# Fitting an antibody to a charged face of ribosome-binding factor A

How does a protein grip a surface that water already solvates well? This site on bacterial ribosome-binding factor A mixes acidic loops with arginines and a partly hydrophobic helix, and every buried charge needs a partner to replace its water. All structures and binding effects here come from computation, not measurement.

Target: MKSINLQRTESLLMELIPQALSNLDDERINSLPITGVNCKNGKYDAIVYFDGSDFDKDEIKAIISLLNRANGRIKSDVLASTSWYKCPNFTFVNDTSLEKSKHIEDLFAQIKKTKSSEE

Starting antibody Fv: VH: QVHLVQSGSELKKPGASVKVSCKASGYISTYSYFKWVRQAPGQGLEWMGWIKKKNGNPAYAQGFTGRFVFSLDTSVDTAFLEISSLKTEDTGIYYCATNLKQRSSQQGSHQYTIYVWGRGTLVTVSS VL: QSVLTQPPSASGTPGQSVNISCSGSSSDKDILFWYWYQQLPGTAPKLLIYRNKKRESGVPDRFSGSKSDTSASLAISGLRSEDEADYYCATEPLDSTPWLFGGGTKLTVL

Structure prediction before any mutation:
Amino acid sequence: MKSINLQRTESLLMELIPQALSNLDDERINSLPITGVNCKNGKYDAIVYFDGSDFDKDEIKAIISLLNRANGRIKSDVLASTSWYKCPNFTFVNDTSLEKSKHIEDLFAQIKKTKSSEE
Amino acid sequence: QVHLVQSGSELKKPGASVKVSCKASGYISTYSYFKWVRQAPGQGLEWMGWIKKKNGNPAYAQGFTGRFVFSLDTSVDTAFLEISSLKTEDTGIYYCATNLKQRSSQQGSHQYTIYVWGRGTLVTVSS
Amino acid sequence: QSVLTQPPSASGTPGQSVNISCSGSSSDKDILFWYWYQQLPGTAPKLLIYRNKKRESGVPDRFSGSKSDTSASLAISGLRSEDEADYYCATEPLDSTPWLFGGGTKLTVL
Repeated sequence: MKSINLQRTESLLMELIPQALSNLDDERINSLPITGVNCKNGKYDAIVYFDGSDFDKDEIKAIISLLNRANGRIKSDVLASTSWYKCPNFTFVNDTSLEKSKHIEDLFAQIKKTKSSEE
Repeated sequence: QVHLVQSGSELKKPGASVKVSCKASGYISTYSYFKWVRQAPGQGLEWMGWIKKKNGNPAYAQGFTGRFVFSLDTSVDTAFLEISSLKTEDTGIYYCATNLKQRSSQQGSHQYTIYVWGRGTLVTVSS
Repeated sequence: QSVLTQPPSASGTPGQSVNISCSGSSSDKDILFWYWYQQLPGTAPKLLIYRNKKRESGVPDRFSGSKSDTSASLAISGLRSEDEADYYCATEPLDSTPWLFGGGTKLTVL
């Protein structure tokens, strides 16, 4: 269930995240198109979809790794453009219309396995 | 297609300055960088740094933070490298390069080519 | 600063295969994208391989790239005399923007 505040947050992040990316020096990610934001667990967590159609499967993993390493800088830039006390955590996911449902299922399973193996 | 046209060879004495130009013909995305690479005689390639088209902000590799200045004239898509207080060790070929990054208006576009290079500008510093 | 190491030379005969290695230091564990350039004498570098294994337009399929953790390899099969050139690896490390070139490998085709 999404409140009006969550929908407003998603819309704002759709504008602020591309701006934050564009300020990064890393040319591999600084122009990456953002196609959607979903605040499924309220205002503290956001799934951020990007258009990775120019990349193969291994390259997508690399792009996500680069985004995760830049996550703190992206969040700081977004937060500086708002009056928010805290910025949501960003989880970056490849968005492809041909494999939308399968891709989402596979990514959630991979994230779950990766977290388990780290512990 | 994008081509990078660099200015001609330069012969200078130590202590002088030089300004190398690199003009892009064709479309260059606002997200593109102009990058500079030096090659001393008989040596390998060395990144010097870059300048962003979007905001004109340069970044310099270690060892290039003093006498080397990158600038950009976005009205004519021309990047410049200026070297002041020239030394004989500055002798070499100076290449410019740009990343071809194409924002697609349609999903699935794949004209993602990392770099196009100019032919290089020979700078000779001799007393 | 990070250093990319290539053998200074390599050689082969026409029709043979050759591999040119490129390795980073232990501090460069997260090198994600490797590039390979060919430089003929008196000319600018020409991009052969980008993003580890992708061939640039017009590059013959006898050129191939591969990578492992901190290293990359350029393979050239079916060597031709026209392949005699200097070959450079390059990289953009994961958590910084330094652009690094290897020292280059002079390939001789006998």

Antibody residues carry HC (heavy chain) or LC (light chain), and unprefixed residues are the target's. Numbering is sequential along each chain. Each step modifies the running best, initially this Fv, and is judged against it.

## Step 1: HC K to Y at position 35, N to G at 99, H to T at 110

HC K35 salt-bridges E27, HC N99 hydrogen-bonds to it, and HC H110 grazes D54. Can E27 spare these partners?

Result: Predicted binding is reduced, with no reliable placement of the antibody. Losing the charge opposite E27 may contribute.

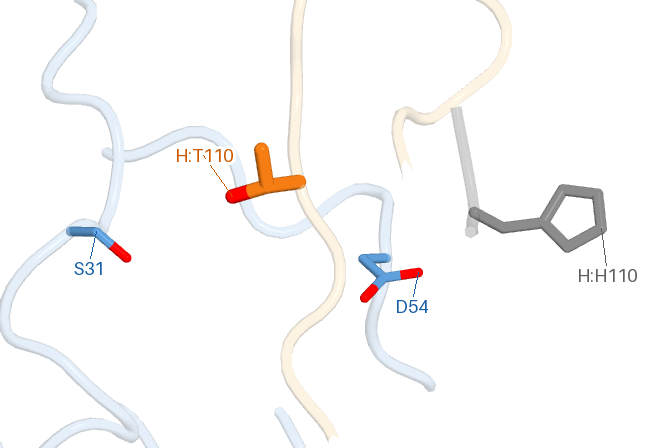
HC H to T at position 110 near S31 and D54, with the old side chain gray, the new orange and the target blue. Each close-up shows one of several predicted models, with close polar atoms joined by dashes; the text follows the consensus of the predictions, so the two can differ.

## Step 2: HC K to E at position 52, Q to F at 107; LC E to D at 92, W to M at 99

HC K52 pairs with D25 and LC E92 with R28. HC Q107 brushes D51 and S53, and LC W99 brushes E27. What follows when a charge flips?

Result: Predicted affinity decreases sharply. The complex is uncertain, but an acid facing D25 plausibly repels it.

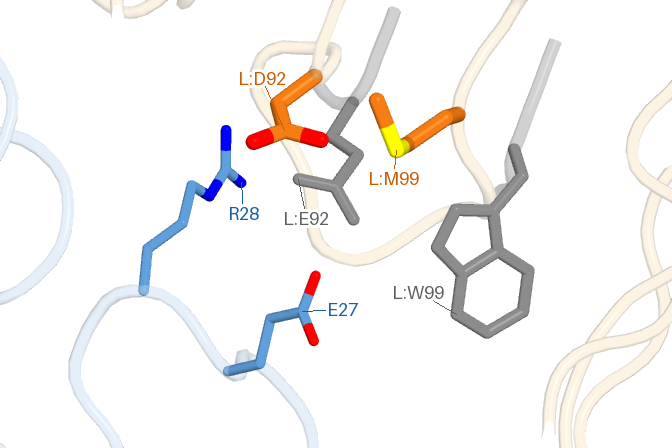
LC E to D at position 92 and W to M at 99, near E27 and R28.

## Step 3: HC Y to F at position 33, G to N at 108; LC I to L at 31

HC Y33, in CDR-H1, hydrogen-bonds to N30 and the D25 backbone; the other two lack stable contacts. What is its hydroxyl worth?

Result: Predicted binding is greatly improved, and all three changes enter the running best. HC F33 lies against D25 and E27, its backbone bonding to E27. HC Y31 and HC K101 gain bonds to N30, while HC N99 loses its E27 bond and LC D30 its R69 bridge. The ring may seat better without the hydroxyl, though the other changes, still out of contact, could contribute.

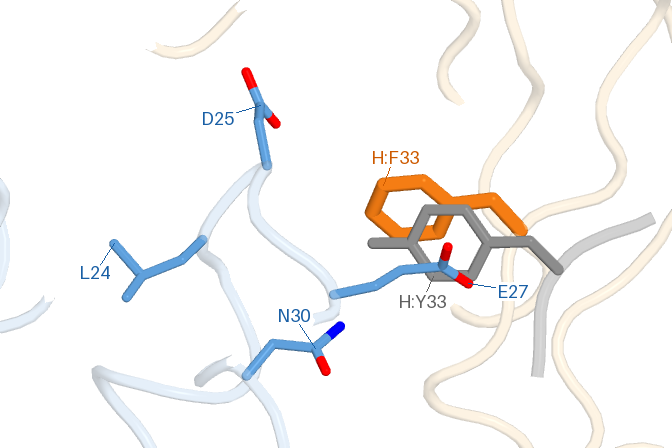
HC Y to F at position 33, near D25, E27 and N30.

## Step 4: HC Y to N at position 31, F to Y at 33; LC W to I at 99

HC Y31 rests on S22 and S31, HC F33 on D25 and E27, and LC W99 has no lasting contact. Are these aromatics replaceable?

Result: Predicted affinity decreases steeply. HC N31 only skims S22 and N30, and HC Y33 lacks the backbone bond to E27, suggesting a looser CDR-H1.

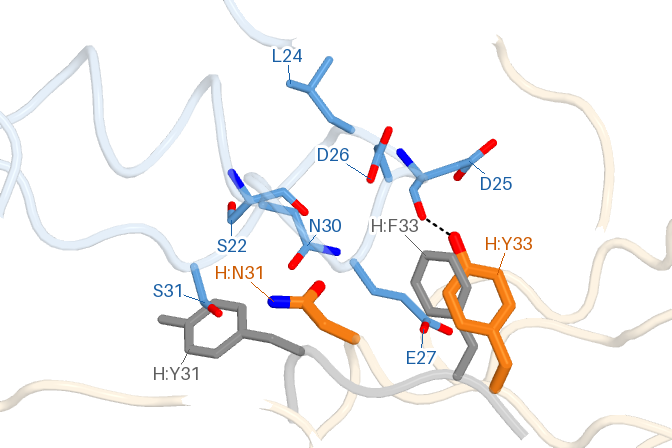
HC Y to N at position 31 and F to Y at 33, near S22, D25 and N30.

## Step 5: HC Y to D at position 31, K to R at 101, Q to A at 111; LC F to P at 33

HC Y31 covers S22 and S31. In CDR-H3, HC K101 bonds to E27, N30 and S31, and HC Q111 touches P33. LC F33 meets R28, E59 and I63. Can both chains adjust?

Result: Predicted binding is greatly reduced, and no dependable complex emerges. Removing two contacting rings is a plausible cause.

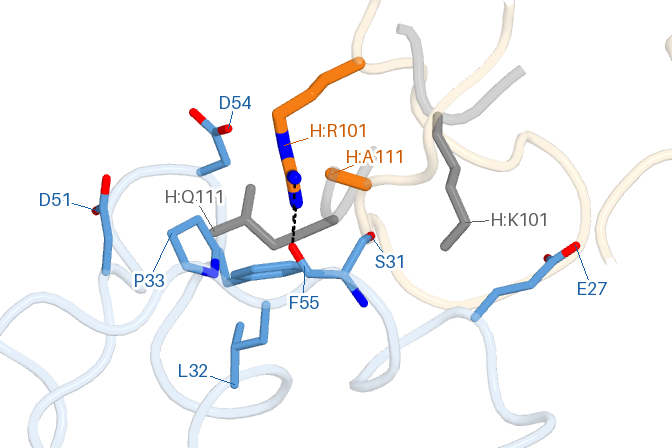
HC K to R at position 101 and Q to A at 111, near E27, S31 and P33.

## Step 6: HC Y to A at position 31; LC E to S at 92, D to S at 95

HC Y31 contacts S22 and S31; in CDR-L3, LC E92 lies along R28 and LC D95 bridges to R69. Will smaller residues do?

Result: Predicted affinity decreases markedly. Backbone bonds to N30 and R28 survive, but the packing and salt bridge go, so the side chains probably matter.

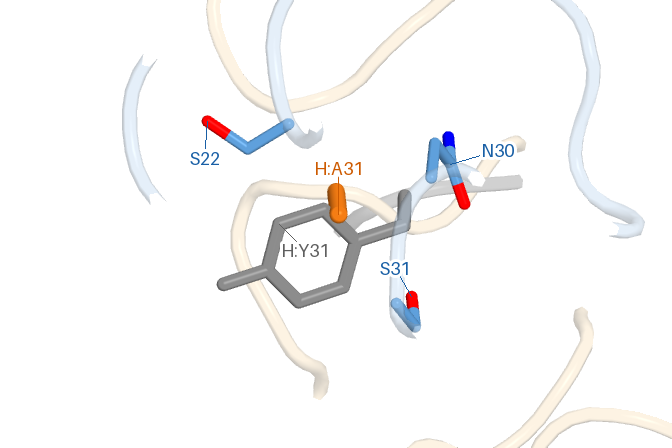
HC Y to A at position 31, near S22, N30 and S31.

## Step 7: HC S to F at position 32, K to T at 54, H to N at 110

HC S32 grazes E27, HC K54 bonds to S22 and N23, and HC H110 holds S31. What does another ring bring?

Result: Predicted binding is much reduced. The antibody shifts, HC F32 and HC T54 find no stable partner, and HC N110 merely brushes D51. The lost bonds apparently go uncompensated.

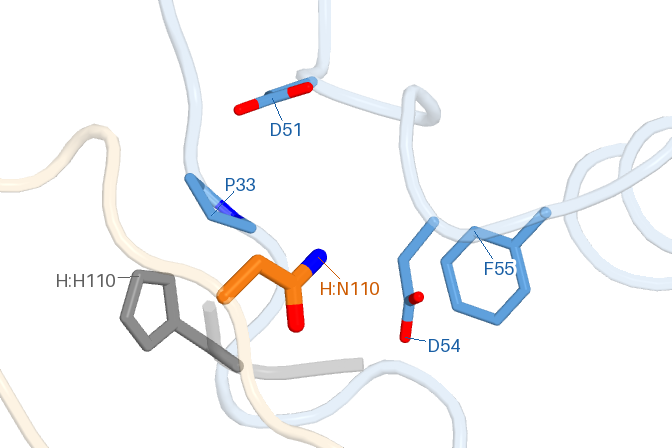
HC H to N at position 110, near D51 and D54.

## Step 8: HC Y to D at position 31, F to Y at 33, N to S at 99

The two rings cover S22, S31, D25 and E27, while HC N99 hardly reaches E27. Does more polarity suit this loop?

Result: Predicted affinity decreases. HC S99 bonds to E27 and HC Y33 to D25 and N30, but HC D31 keeps only S31, and HC K52 loses its D25 bridge. Those losses seem to outweigh the gains.

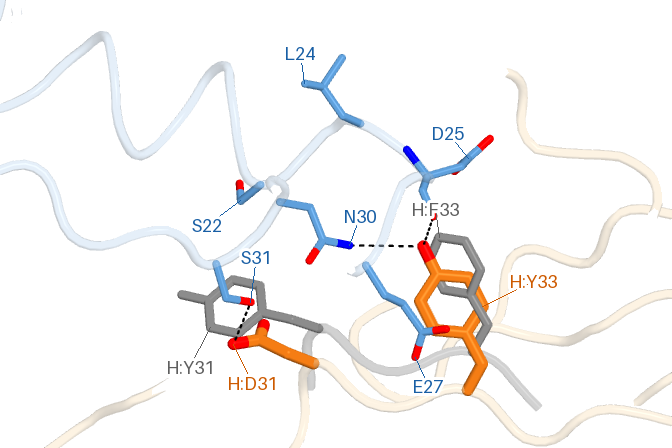
HC Y to D at position 31 and F to Y at 33, near D25, N30 and S31.

## Step 9: HC S to W at position 32, K to P at 52, Y to Q at 115

HC K52, in CDR-H2, engages D25 and the N23 backbone; the others lightly touch E27. Do tryptophan and proline fit?

Result: Predicted binding is strongly reduced, leaving the geometry unsettled. Proline offers D25 no hydrogen bond, and tryptophan may crowd CDR-H1.

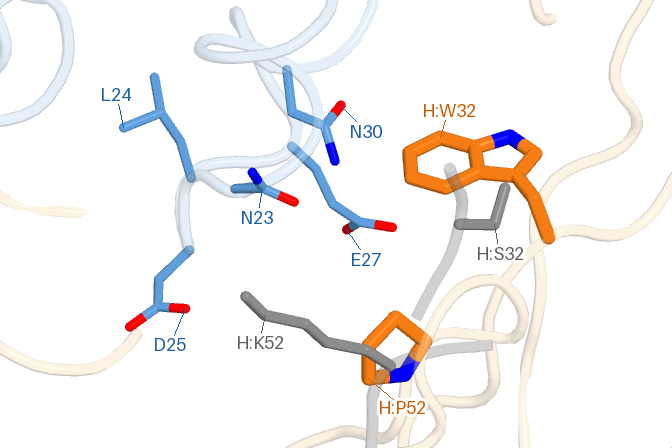
HC S to W at position 32 and K to P at 52, near N23, D25 and E27.

## Step 10: HC F to Y at position 33; LC N to D at 52, K to R at 53, L to F at 94

HC F33 covers D25 and E27. LC N52 skims E59, LC K53 pairs with D56, and LC L94 meets S65, L66 and R69. How do related residues fare?

Result: Predicted affinity decreases. LC R53 keeps the bridge and LC F94 keeps L66 and R69, but the antibody moves. CDR-H1 loses its backbone bonds to E27 and N30, a possible cause.

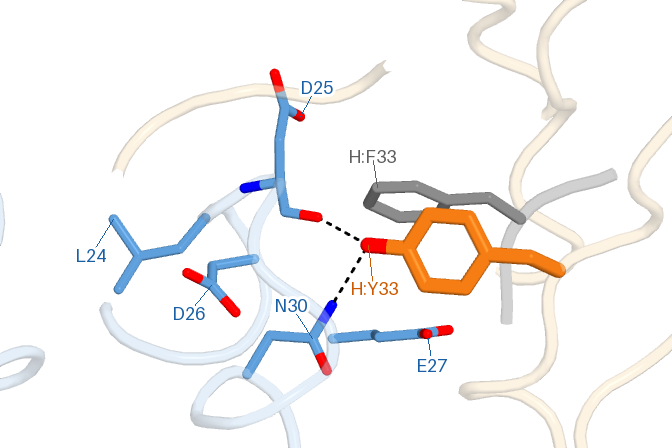
HC F to Y at position 33, near D25, E27 and N30.

## Step 11: HC N to S at position 99, S to D at 109; LC L to A at 32, N to D at 52

HC S109 bonds to D54 and LC L32 leans on A62 and L66. HC N99 and LC N52 graze E27 and E59, respectively. How much rests on these contacts?

Result: Predicted binding is essentially unchanged, and the running best stays. The D54 bond and LC L32's packing vanish, perhaps offset by HC S99 bonding to E27 and LC D30 bridging to R69.

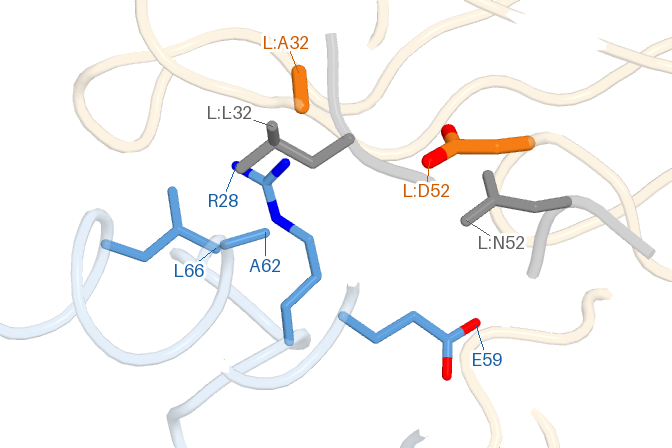
LC L to A at position 32 and N to D at 52, near E59, A62 and L66.

## Step 12: HC K to R at position 35, N to P at 99; LC R to G at 51

HC K35 pairs with E27, which HC N99 brushes. LC R51, in CDR-L2, engages E59, F55 and the D54 backbone. Can one arginine arrive as another leaves?

Result: Predicted affinity decreases greatly, without a trustworthy arrangement. Glycine cannot replace LC R51's contacts, which is one likely cost.

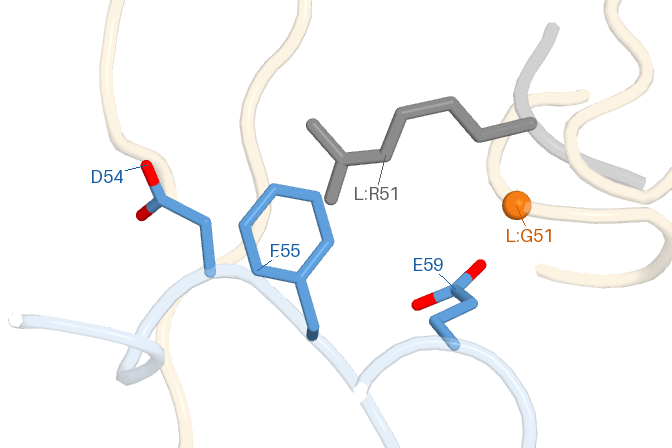
LC R to G at position 51, near D54, F55 and E59.

## Step 13: HC F to M at position 34, K to R at 101; LC E to V at 92

HC K101 bonds to N30, S31 and the E27 backbone, LC E92 flanks R28, and HC F34 has no regular partner. Is keeping the positive charge enough?

Result: Predicted binding is sharply reduced. In a shifted complex, HC R101 retains only S31 and LC V92 only its backbone bond to R28. Lysine's compact tip may fit better.

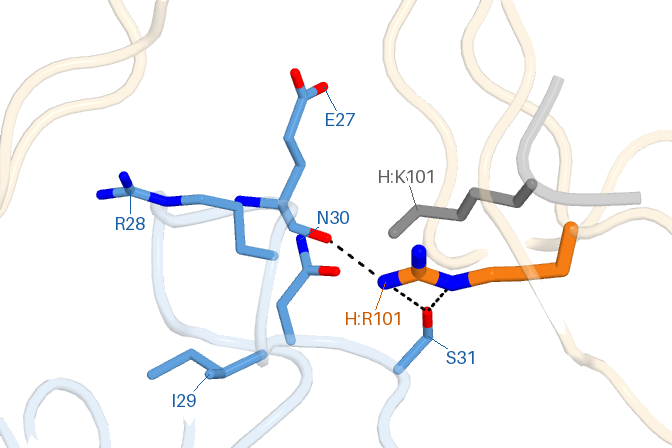
HC K to R at position 101, near E27, N30 and S31.

## Step 14: HC F to Y at position 33, K to R at 35; LC K to Y at 53

HC F33 and HC K35 converge on E27, and LC K53 bridges to D56. Is there room for larger groups?

Result: Predicted affinity decreases substantially. With no credible structure, crowding around E27 remains a conjecture.

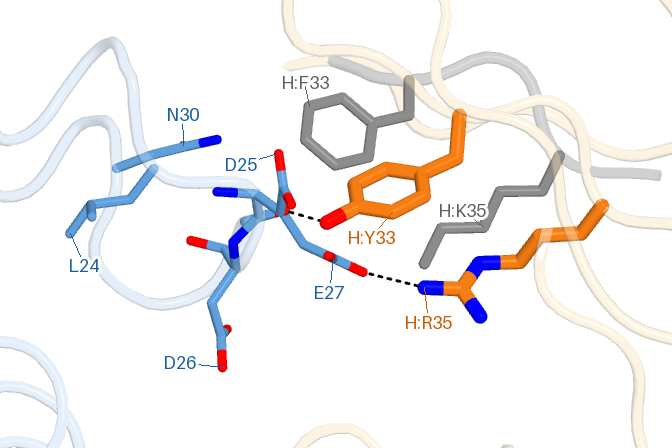
HC F to Y at position 33 and K to R at 35, near D25 and E27.

## Step 15: HC S to T at position 32; LC F to Y at 33, R to H at 51

HC S32 skims E27. LC F33, in CDR-L1, sits among R28, E59 and I63, and LC R51 salt-bridges E59. Will E59 accept new neighbours?

Result: Predicted binding is heavily reduced, and the docking is unclear. Histidine, shorter and mostly neutral, probably cannot sustain the bridge.

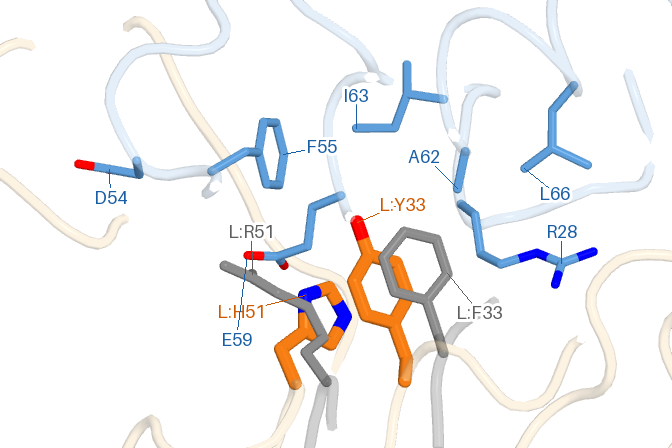
LC F to Y at position 33 and R to H at 51, near R28, F55 and E59.

## Step 16: HC K to N at position 52, H to G at 110, Q to A at 111; LC F to K at 33

HC K52 holds N23 and D25, HC H110 touches S31, and HC Q111 touches P33. Can lysine replace LC F33 among R28, E59 and I63?

Result: Predicted affinity decreases severely, with no convincing complex. Lost packing and a positive charge near R28 could both contribute.

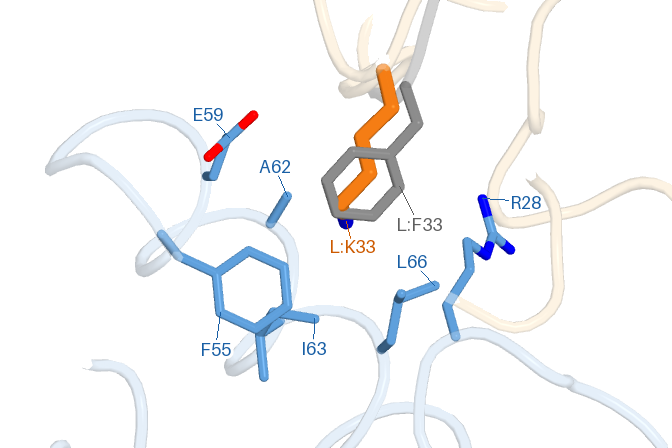
LC F to K at position 33, near R28, E59 and I63.

## Step 17: HC K to N at position 52, N to T at 55, S to L at 109; LC P to D at 98

HC K52 salt-bridges D25 and HC S109 bonds to D54; the others make no consistent contact. Can neutral groups satisfy D25?

Result: Predicted binding is improved, and all four changes join the running best. The antibody shifts: HC N52, HC T55 and HC N57 hydrogen-bond to D25, HC N52 also bonds to the L24 backbone, and HC T55 rests on N23. HC L109 and LC D98 lack stable contacts. The network plausibly outweighs packing lost by LC L32 and LC F33, though no change is tested alone.

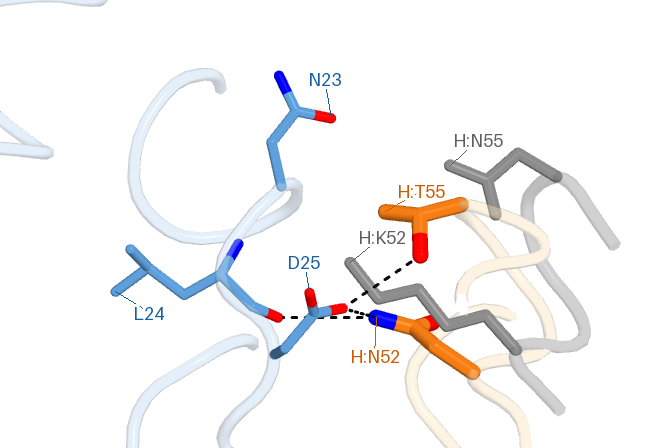
HC K to N at position 52 and N to T at 55, near N23, L24 and D25.

## What does this target want?

The best design combines steps 3 and 17, and its predicted binding is greatly improved over the start, with a confidently modelled interface.

Final design: VH: QVHLVQSGSELKKPGASVKVSCKASGYISTYSFFKWVRQAPGQGLEWMGWINKKTGNPAYAQGFTGRFVFSLDTSVDTAFLEISSLKTEDTGIYYCATNLKQRSSQQNLHQYTIYVWGRGTLVTVSS VL: QSVLTQPPSASGTPGQSVNISCSGSSSDKDLLFWYWYQQLPGTAPKLLIYRNKKRESGVPDRFSGSKSDTSASLAISGLRSEDEADYYCATEPLDSTDWLFGGGTKLTVL

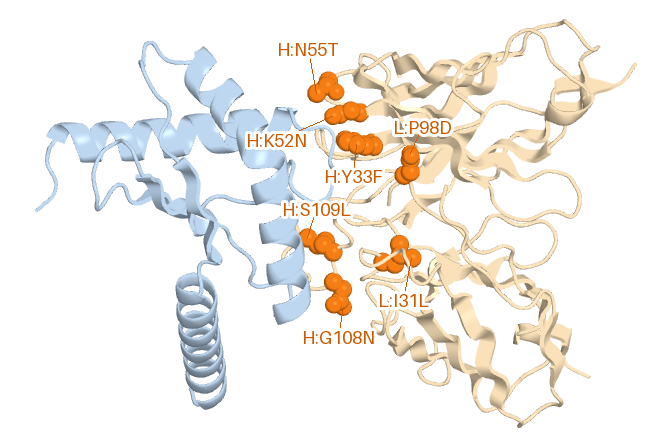
The final complex, target pale blue and binder pale orange, with side chains that differ from the start as orange spheres.

Because the changes come in groups, preferences at single positions are inferences. Along the S22 to S31 stretch, the predictions favor tyrosine at HC 31, phenylalanine at HC 33, and lysines at HC 35 for E27, HC 54 for S22 and N23, and HC 101 for N30 and S31. Around D25 they favor neutral hydrogen-bond donors at HC 52, 55 and 57.

On the light chain, they favor phenylalanine at LC 33 against the helix, arginine at LC 51 for E59, and glutamate at LC 92 for R28. They argue against stripping the contacting rings, facing D25 with an acid, or assuming that arginine can replace lysine beside E27.